# Fitting a minibinder to an antitoxin domain

The surface covered by this binder was a patch of helices and connecting loops, with nonpolar, polar and charged side chains. It belonged to an antitoxin Xre/MbcA/ParS-like toxin-binding domain-containing protein from Micrococcales. Every structure here was predicted, and every binding outcome was inferred from those structures, with nothing measured.

The target: MSMDAAIEAHARTTRLDDHEVARRLVNHLGATAVAVLAGSKDAKAPYRWMKATTPTASASERLRAAHRVWQMLADGENERTARAWFVGSNPVLGEQSPLLVLREGRCDEVLKAATAFLDGTWSA

The 79-residue starting binder: SRELLEEALQEFLDIQEEMDREYEQDDDDDDDDFYDDMLYDAFIAYMEMYKDFRKGDPKAKKSFRKFIRLLKKIKKKIK

Structure prediction before any mutation:
């Protein structure tokens, strides 16, 4: 996996406004998962973010990190694998879900875990 | 089994989509506790079930049944 793919995923996410990032994530993961990872206690917040409400800076950071990870996983594997990866427990993250680690604001750790997952998936 | 985990996750996502349609028809935006009490608990239960299955923990069947019971409760709340 080349550094070009990571640069492209970052560039694609940077070009999107917060509303479009929220819309894509809700389509991929559902509104509840998006609310959890963004740090919101309001499960309805992602629907408002999709329309007109700007998320807080910390929520935006988490949403954008999640979108970058999704792009990496969907490109490197497939959408079904990416979806399961986000929700399930992760041994690199101490058996925590990437969703919950993002909720804590530990975005770099989740990016590193996604990279580790992709590095390990084709070594049989 | 991995197939059971993927089917369980798909069932959760289907229920979430159905709740999303009900929410958009009802323009009442004040019930945060409903999502925290039901869907959030279901997410936590799914993550514990995932861990139990991956480790081969004997609790995996019990965790699966708990998750399914939570989904059935959510379905009853959707009219």
């Amino acid at each position: 996996m080349s550094m070009d793919a990571a640069i492209e995923a970052h560039a694609r996410t940077t070009r999107l406004d917060d509303h479009e990032v929220a819309r894509r994530l809700v389509n991929h993961l559902g509104a509840t998962a998006v609310a959890v990872l963004a740090g919101s206690k309001d499960a309805k917040a992602p629907y408002r973010w999709m329309k007109a409400t700007t998320p807080t800076a910390s929520a935006s950071e988490r949403l954008r990190a999640a979108h970058r990870v999704w792009q990496m996983l969907a490109d490197g594997e497939n959408e079904r694998t990416a979806r399961a990866w986000f929700v399930g427990s992760n041994p690199v993250l101490g058996e925590q879900s990437p969703l919950l680690v993002l909720r804590e604001g530990r975005c770099d750790e989740v990016l590193k875990a996604a990279t580790a997952f992709l590095d390990g998936t084709w070594s049989a | 089994s991995r197939e059971l985990l993927e089917e369980a996750l798909q069932e959760f996502l289907d229920i979430q989509e159905e709740m999303d349609r009900e929410y958009e028809q009802d323009d009442d935006d004040d019930d945060d506790d409903f999502y925290d009490d039901m869907l959030y608990d279901a997410f936590i239960a799914y993550m514990e079930m995932y861990k139990d299955f991956r480790k081969g923990d004997p609790k995996a069947k019990k965790s699966f049944r708990k998750f399914i019971r939570l989904l059935k409760k959510i379905k009853k709340k959707i009219k």

Each variant was made from the working design, the best one up to that point, and compared with it. The starting binder held that role first, although it could not be placed reliably on the target.

## The binder's loop and flanking helices

The first variant changed D to Y at position 30, in the binder's loop, and predicted affinity stayed about the same. An aromatic ring replaced a negative charge, but neither version had a dependable placement from which to read contacts. The substitution was not kept.

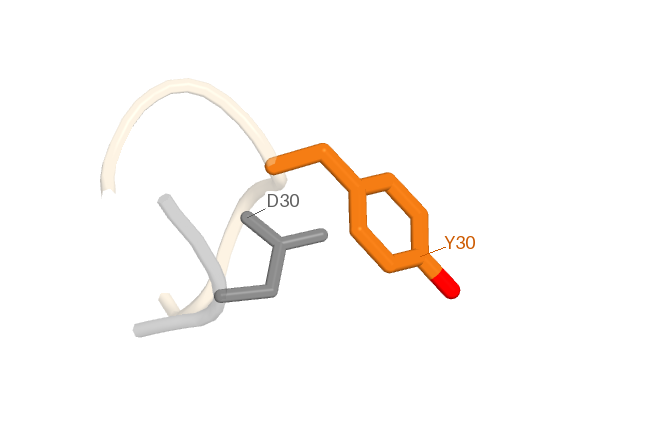
D to Y at position 30, with the old binder overlaid on the new pose, the old side chain gray and the new one orange; target residues, blue elsewhere, are too distant to appear. Throughout, dashed lines are the polar contacts of just the one model drawn; the text counts only contacts that most of the models share.

L to D at position 39, in the second helix, came out behind in the prediction and was dropped. Aspartate favors helices less than leucine and is costly to bury, which may have mattered, though the binding geometry remained uncertain.

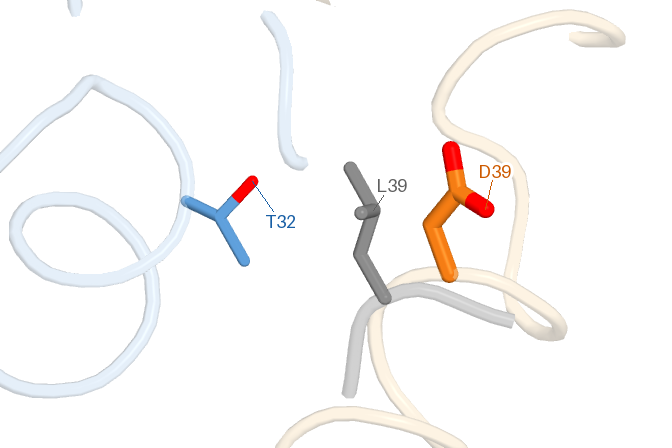
L to D at position 39, beside target T32.

The next variant combined D to P at position 31, L to P at position 39 and Y to F at position 40. It was a poorer predicted binder. Proline might be tolerated in the loop at 31 while disrupting the helix at 39, but no trustworthy contacts were available, and the effects could not be separated.

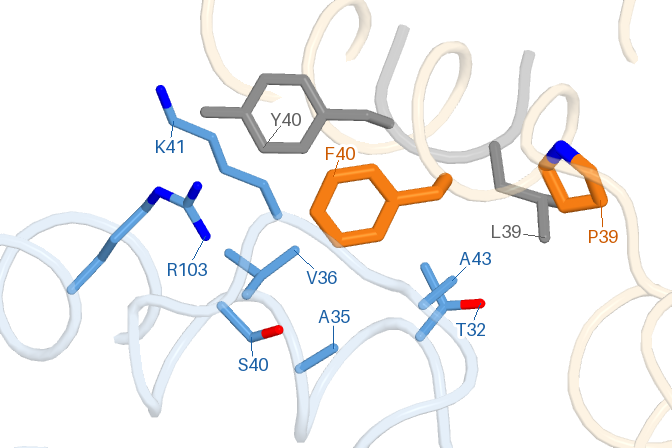
Y to F at position 40 and L to P at position 39, with target residues including T32, V36 and A43.

L to K at position 13, Y to Q at position 23 and Y to F at position 35 together lowered predicted affinity. The first helix became more polar and the second lost a hydroxyl group. With the placement still unresolved, contacts offered no explanation.

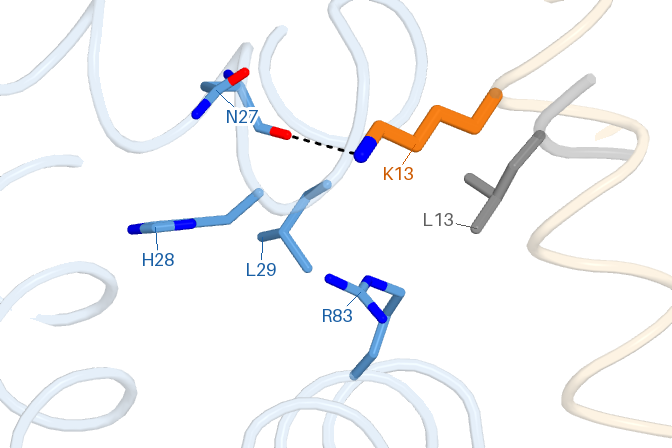
L to K at position 13, near target N27, H28, L29 and R83.

Y to K at position 50, in the second helix, was predicted to be harmful. Neither version had reliable contacts, so I could only infer that a flexible, charged chain was a poor replacement for the ring. The starting binder remained the working design.

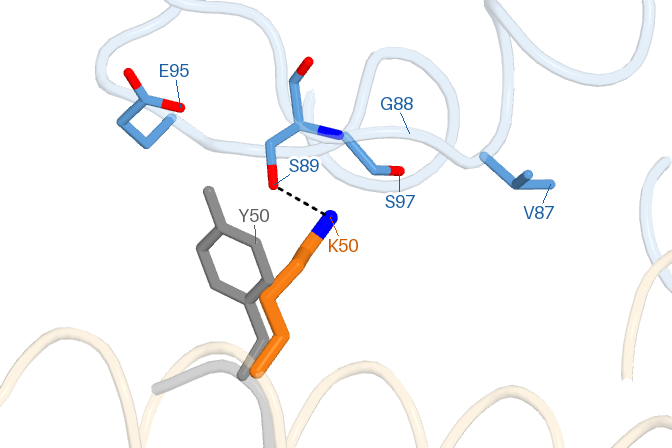
Y to K at position 50, with the old binder overlaid on the new pose, near target V87, G88, S89, E95 and S97.

## Around target L100, R80 and S89

With I to F at position 44, the binder was predicted to bind better. A credible bound arrangement now emerged, in which this second-helix residue rested against target L100. The larger, flat ring plausibly reached that nonpolar side chain more readily than isoleucine could. This became the working design.

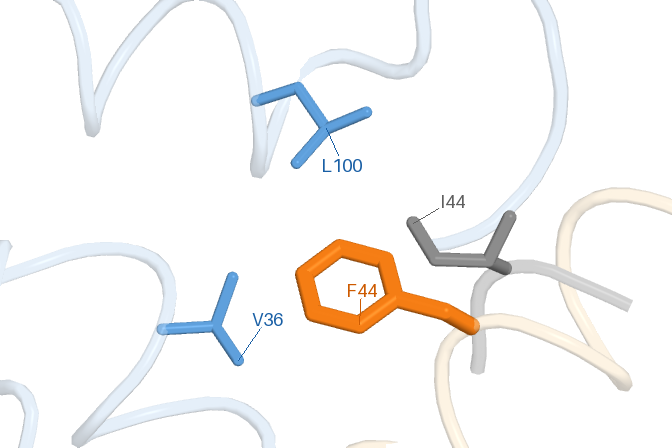
I to F at position 44, with target V36 and L100.

E to G at position 7, in the first helix, left the prediction essentially level and was not carried forward. Both residues only grazed target R80, suggesting that the glutamate had contributed little despite its complementary charge.

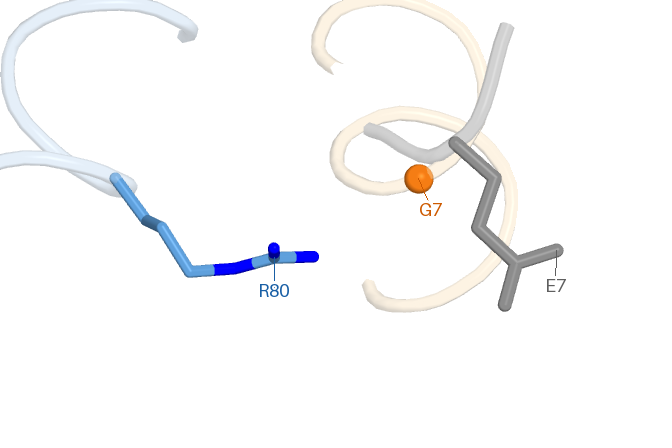
E to G at position 7, near target R80.

K to R at position 51 was predicted to be harmless, though no real help. From the second helix, lysine had brushed target S89, while arginine brushed both S89 and E95. The positive charge was preserved but formed no steady salt bridge, and the working design kept its lysine.

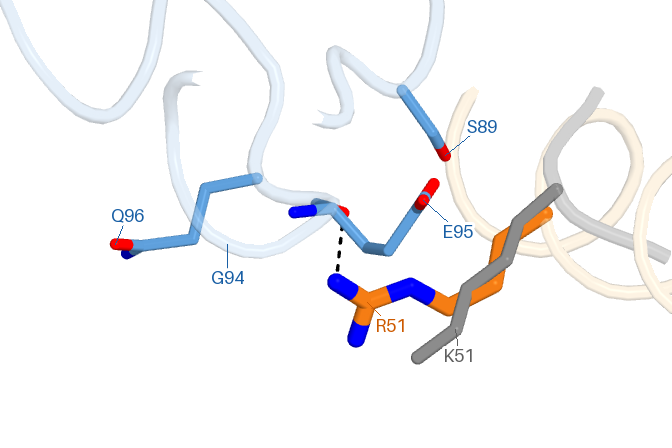
K to R at position 51, with target S89, G94, E95 and Q96.

## The surface around target T32

Predicted affinity hardly moved with Y to M at position 40, in the second helix. Tyrosine had lain against target T32, A35, V36, K41 and A43 and hydrogen-bonded to the backbone of S40. Methionine retained only V36, K41 and A43, while binder D36 gained packing against target K44 and a hydrogen bond to its backbone. Either those gains compensated, or tyrosine's extra contacts were worth little. The working design was unchanged.

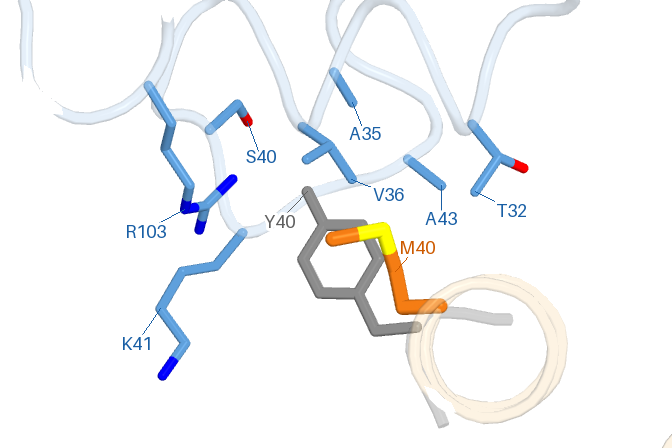
Y to M at position 40, with target residues including V36, S40, K41 and A43.

A variant carrying Q to G at position 16, Y to D at position 35 and Y to H at position 50 came out behind in the prediction and was discarded. Binder Q16 had touched and hydrogen-bonded to target T32, binder Y50 had leaned on target G88, and binder Y35 had lacked a consistent partner. Afterward the binder could no longer be placed with confidence. Lost contacts or weakened helices could have been responsible.

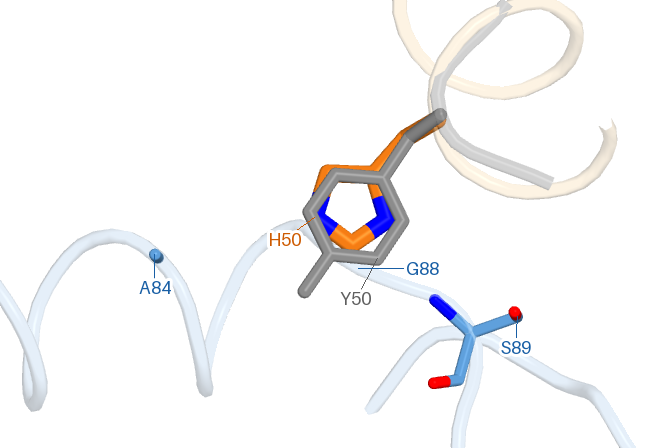
Y to H at position 50, with the variant overlaid on the earlier design's pose, near target A84, G88 and S89.

Y to G at position 40 gave lower predicted affinity and was set aside. Tyrosine's broad contact around target V36 and A43 gave way to an uncertain placement. Since methionine had been tolerated, the position probably needed some nonpolar bulk or helix support, and glycine supplied neither.

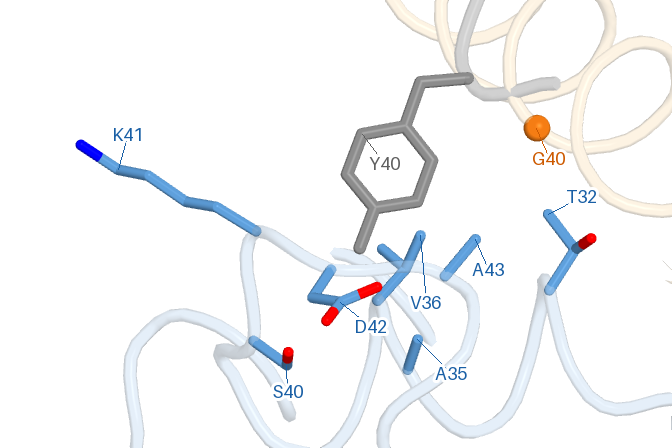
Y to G at position 40, with target residues including T32, V36 and A43.

F to I at position 43, in the second helix, came out far ahead in the prediction and became the working design. Phenylalanine had contacted target T32, A33, V36, V87 and L99, and isoleucine kept all but V36. The contacts alone did not explain so large a gain. Perhaps the smaller, branched side chain fitted this largely nonpolar site better and let the helix settle.

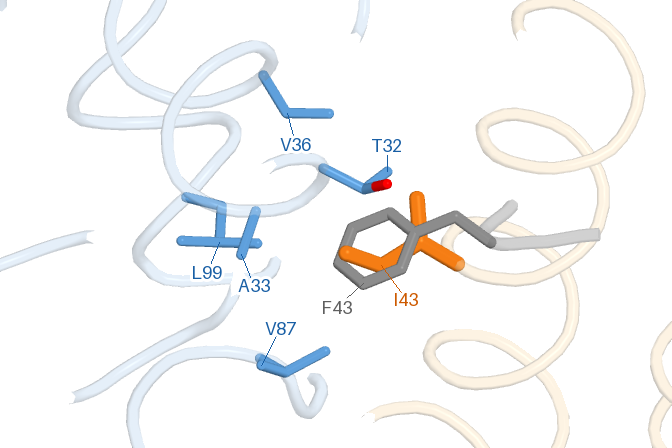
F to I at position 43, among target T32, A33, V36, V87 and L99.

## Across both helices, from target Y47 to R83

Q to D at position 10, D to K at position 20 and D to A at position 36 made a poorer predicted binder, which was not kept. In the first helix, position 10 exchanged a glancing contact with target R83 for a salt bridge to R80. Position 20 stayed against target Y47 but lost its hydrogen bond. In the second helix, alanine at 36 removed a repulsion with target D42 but gave up packing on D42 and A43, only skimming A43 and K44.

Elsewhere, binder Q16 gained a hydrogen bond to the target A31 backbone and binder D27 paired with target K51, while binder D33 approached the like-charged target D42. New salt bridges were evidently no guarantee of a better prediction.

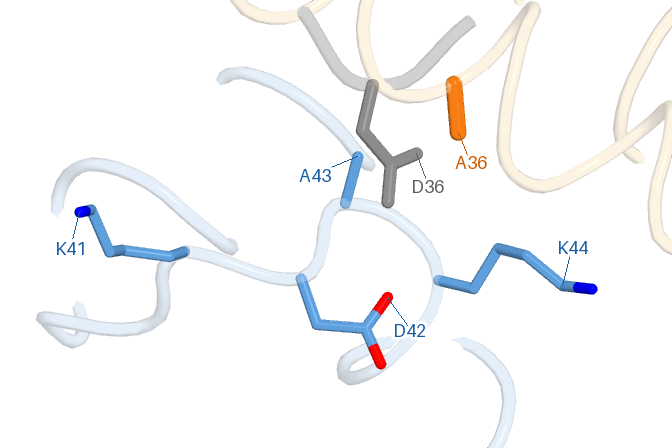
D to A at position 36, with target K41, D42, A43 and K44.

Next came L to Q at position 13, Y to L at position 40 and R to M at position 54, and predicted affinity was far higher. Binder L13 had only skirted target L29, G30 and R83, whereas glutamine settled against R83. Leucine at 40 kept just T32 and A43 of tyrosine's target partners. Binder R54 had hydrogen-bonded to target S89, contacted P91 and formed a salt bridge with E95, yet methionine found no lasting partner.

Other contacts shifted too. Binder D20 gained a hydrogen bond to the target A31 backbone, binder F44 reached target V36, and binder D36 met target K44 and escaped D42. Binder R2 lost its hydrogen bond to target T81, and binder L9 left target R83. The binder may have seated better overall, but no single substitution could take the credit. All three entered the working design.

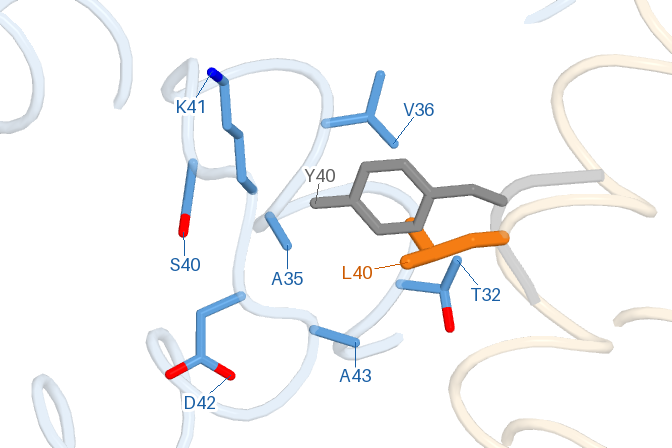
Y to L at position 40, with target residues including T32, V36, D42 and A43.

With Q to E at position 16, M to L at position 47 and Y to V at position 50, the binder was predicted to bind far worse. Glutamate preserved glutamine's contacts with target G30 and T32, hydrogen bonds included, but brought a charge there. In the second helix, leucine at 47 kept target V87, L99 and L100 but lost S97. Tyrosine at 50 had covered target G88 and S89, while valine scarcely reached V87 and G88.

Binder L9 also shifted from target A84 and V87 to R83, and binder D20 lost its bond to target A31. Binder Q13 gained a hydrogen bond to the target L29 backbone, and binder L39 met target A43. A partly buried charge or thinner coverage of the target loop might explain the decline. Nothing was carried forward.

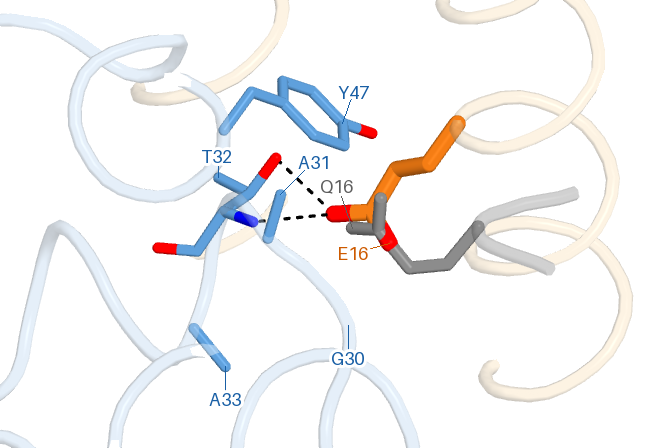
Q to E at position 16, with target G30, A31, T32, A33 and Y47.

Q to R at position 16, D to N at position 27 and I to L at position 43 fell far behind in the prediction. Arginine hydrogen-bonded to target Y47, abandoning glutamine's hold on G30 and T32. Loop position 27 had no stable contact either way. Leucine at 43 kept target T32, A33 and L99 but traded V87 for V36. Either interface substitution could have been costly, and the working design stood.

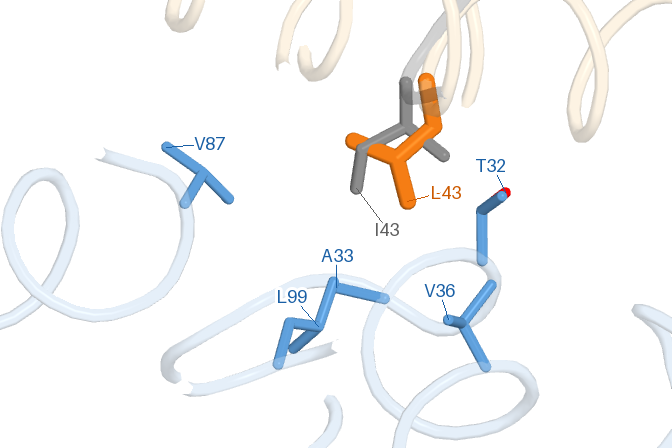
I to L at position 43, among target T32, A33, V36, V87 and L99.

## The whole interface

The best design overall carried Q13, L40, I43, F44 and M54 in place of the starting residues. It was a far better predicted binder than the start, with a confidently modelled interface.

Its sequence: SRELLEEALQEFQDIQEEMDREYEQDDDDDDDDFYDDMLLDAIFAYMEMYKDFMKGDPKAKKSFRKFIRLLKKIKKKIK

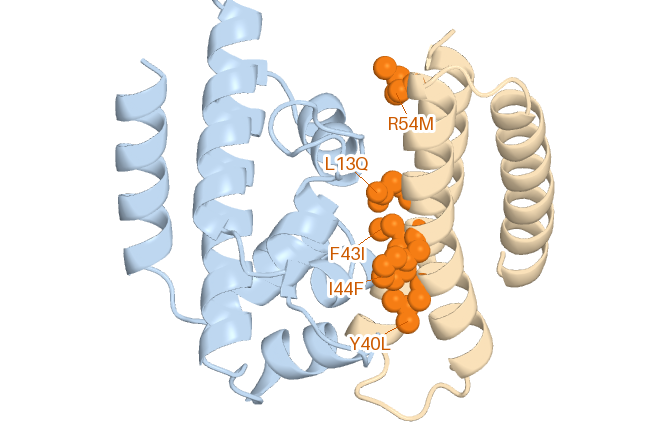
The final complex, with the target pale blue, the binder pale orange and side chains that differ from the start as orange spheres.

The predictions favored a nonpolar face on the binder's second helix. The clearest evidence supported isoleucine at 43, against target T32, A33, V87 and L99, and phenylalanine at 44, against target V36 and L100. Position 40 suited a substantial hydrophobic side chain that did not have to be aromatic. Binder M47 extended this face toward target S97, and binder Y50 covered target G88 and S89.

Around that core, with less direct evidence, the predictions favored neutral glutamine at 16 bonding to target T32, aspartate at 20 bonding to target A31 and Y47, and aspartate at 36 pairing with target K44. They disfavored glycine at 40, aspartate at 39 and a combination placing proline at 39. Every variant that replaced binder Q16 or Y50 was also predicted to bind worse, although most carried other substitutions too.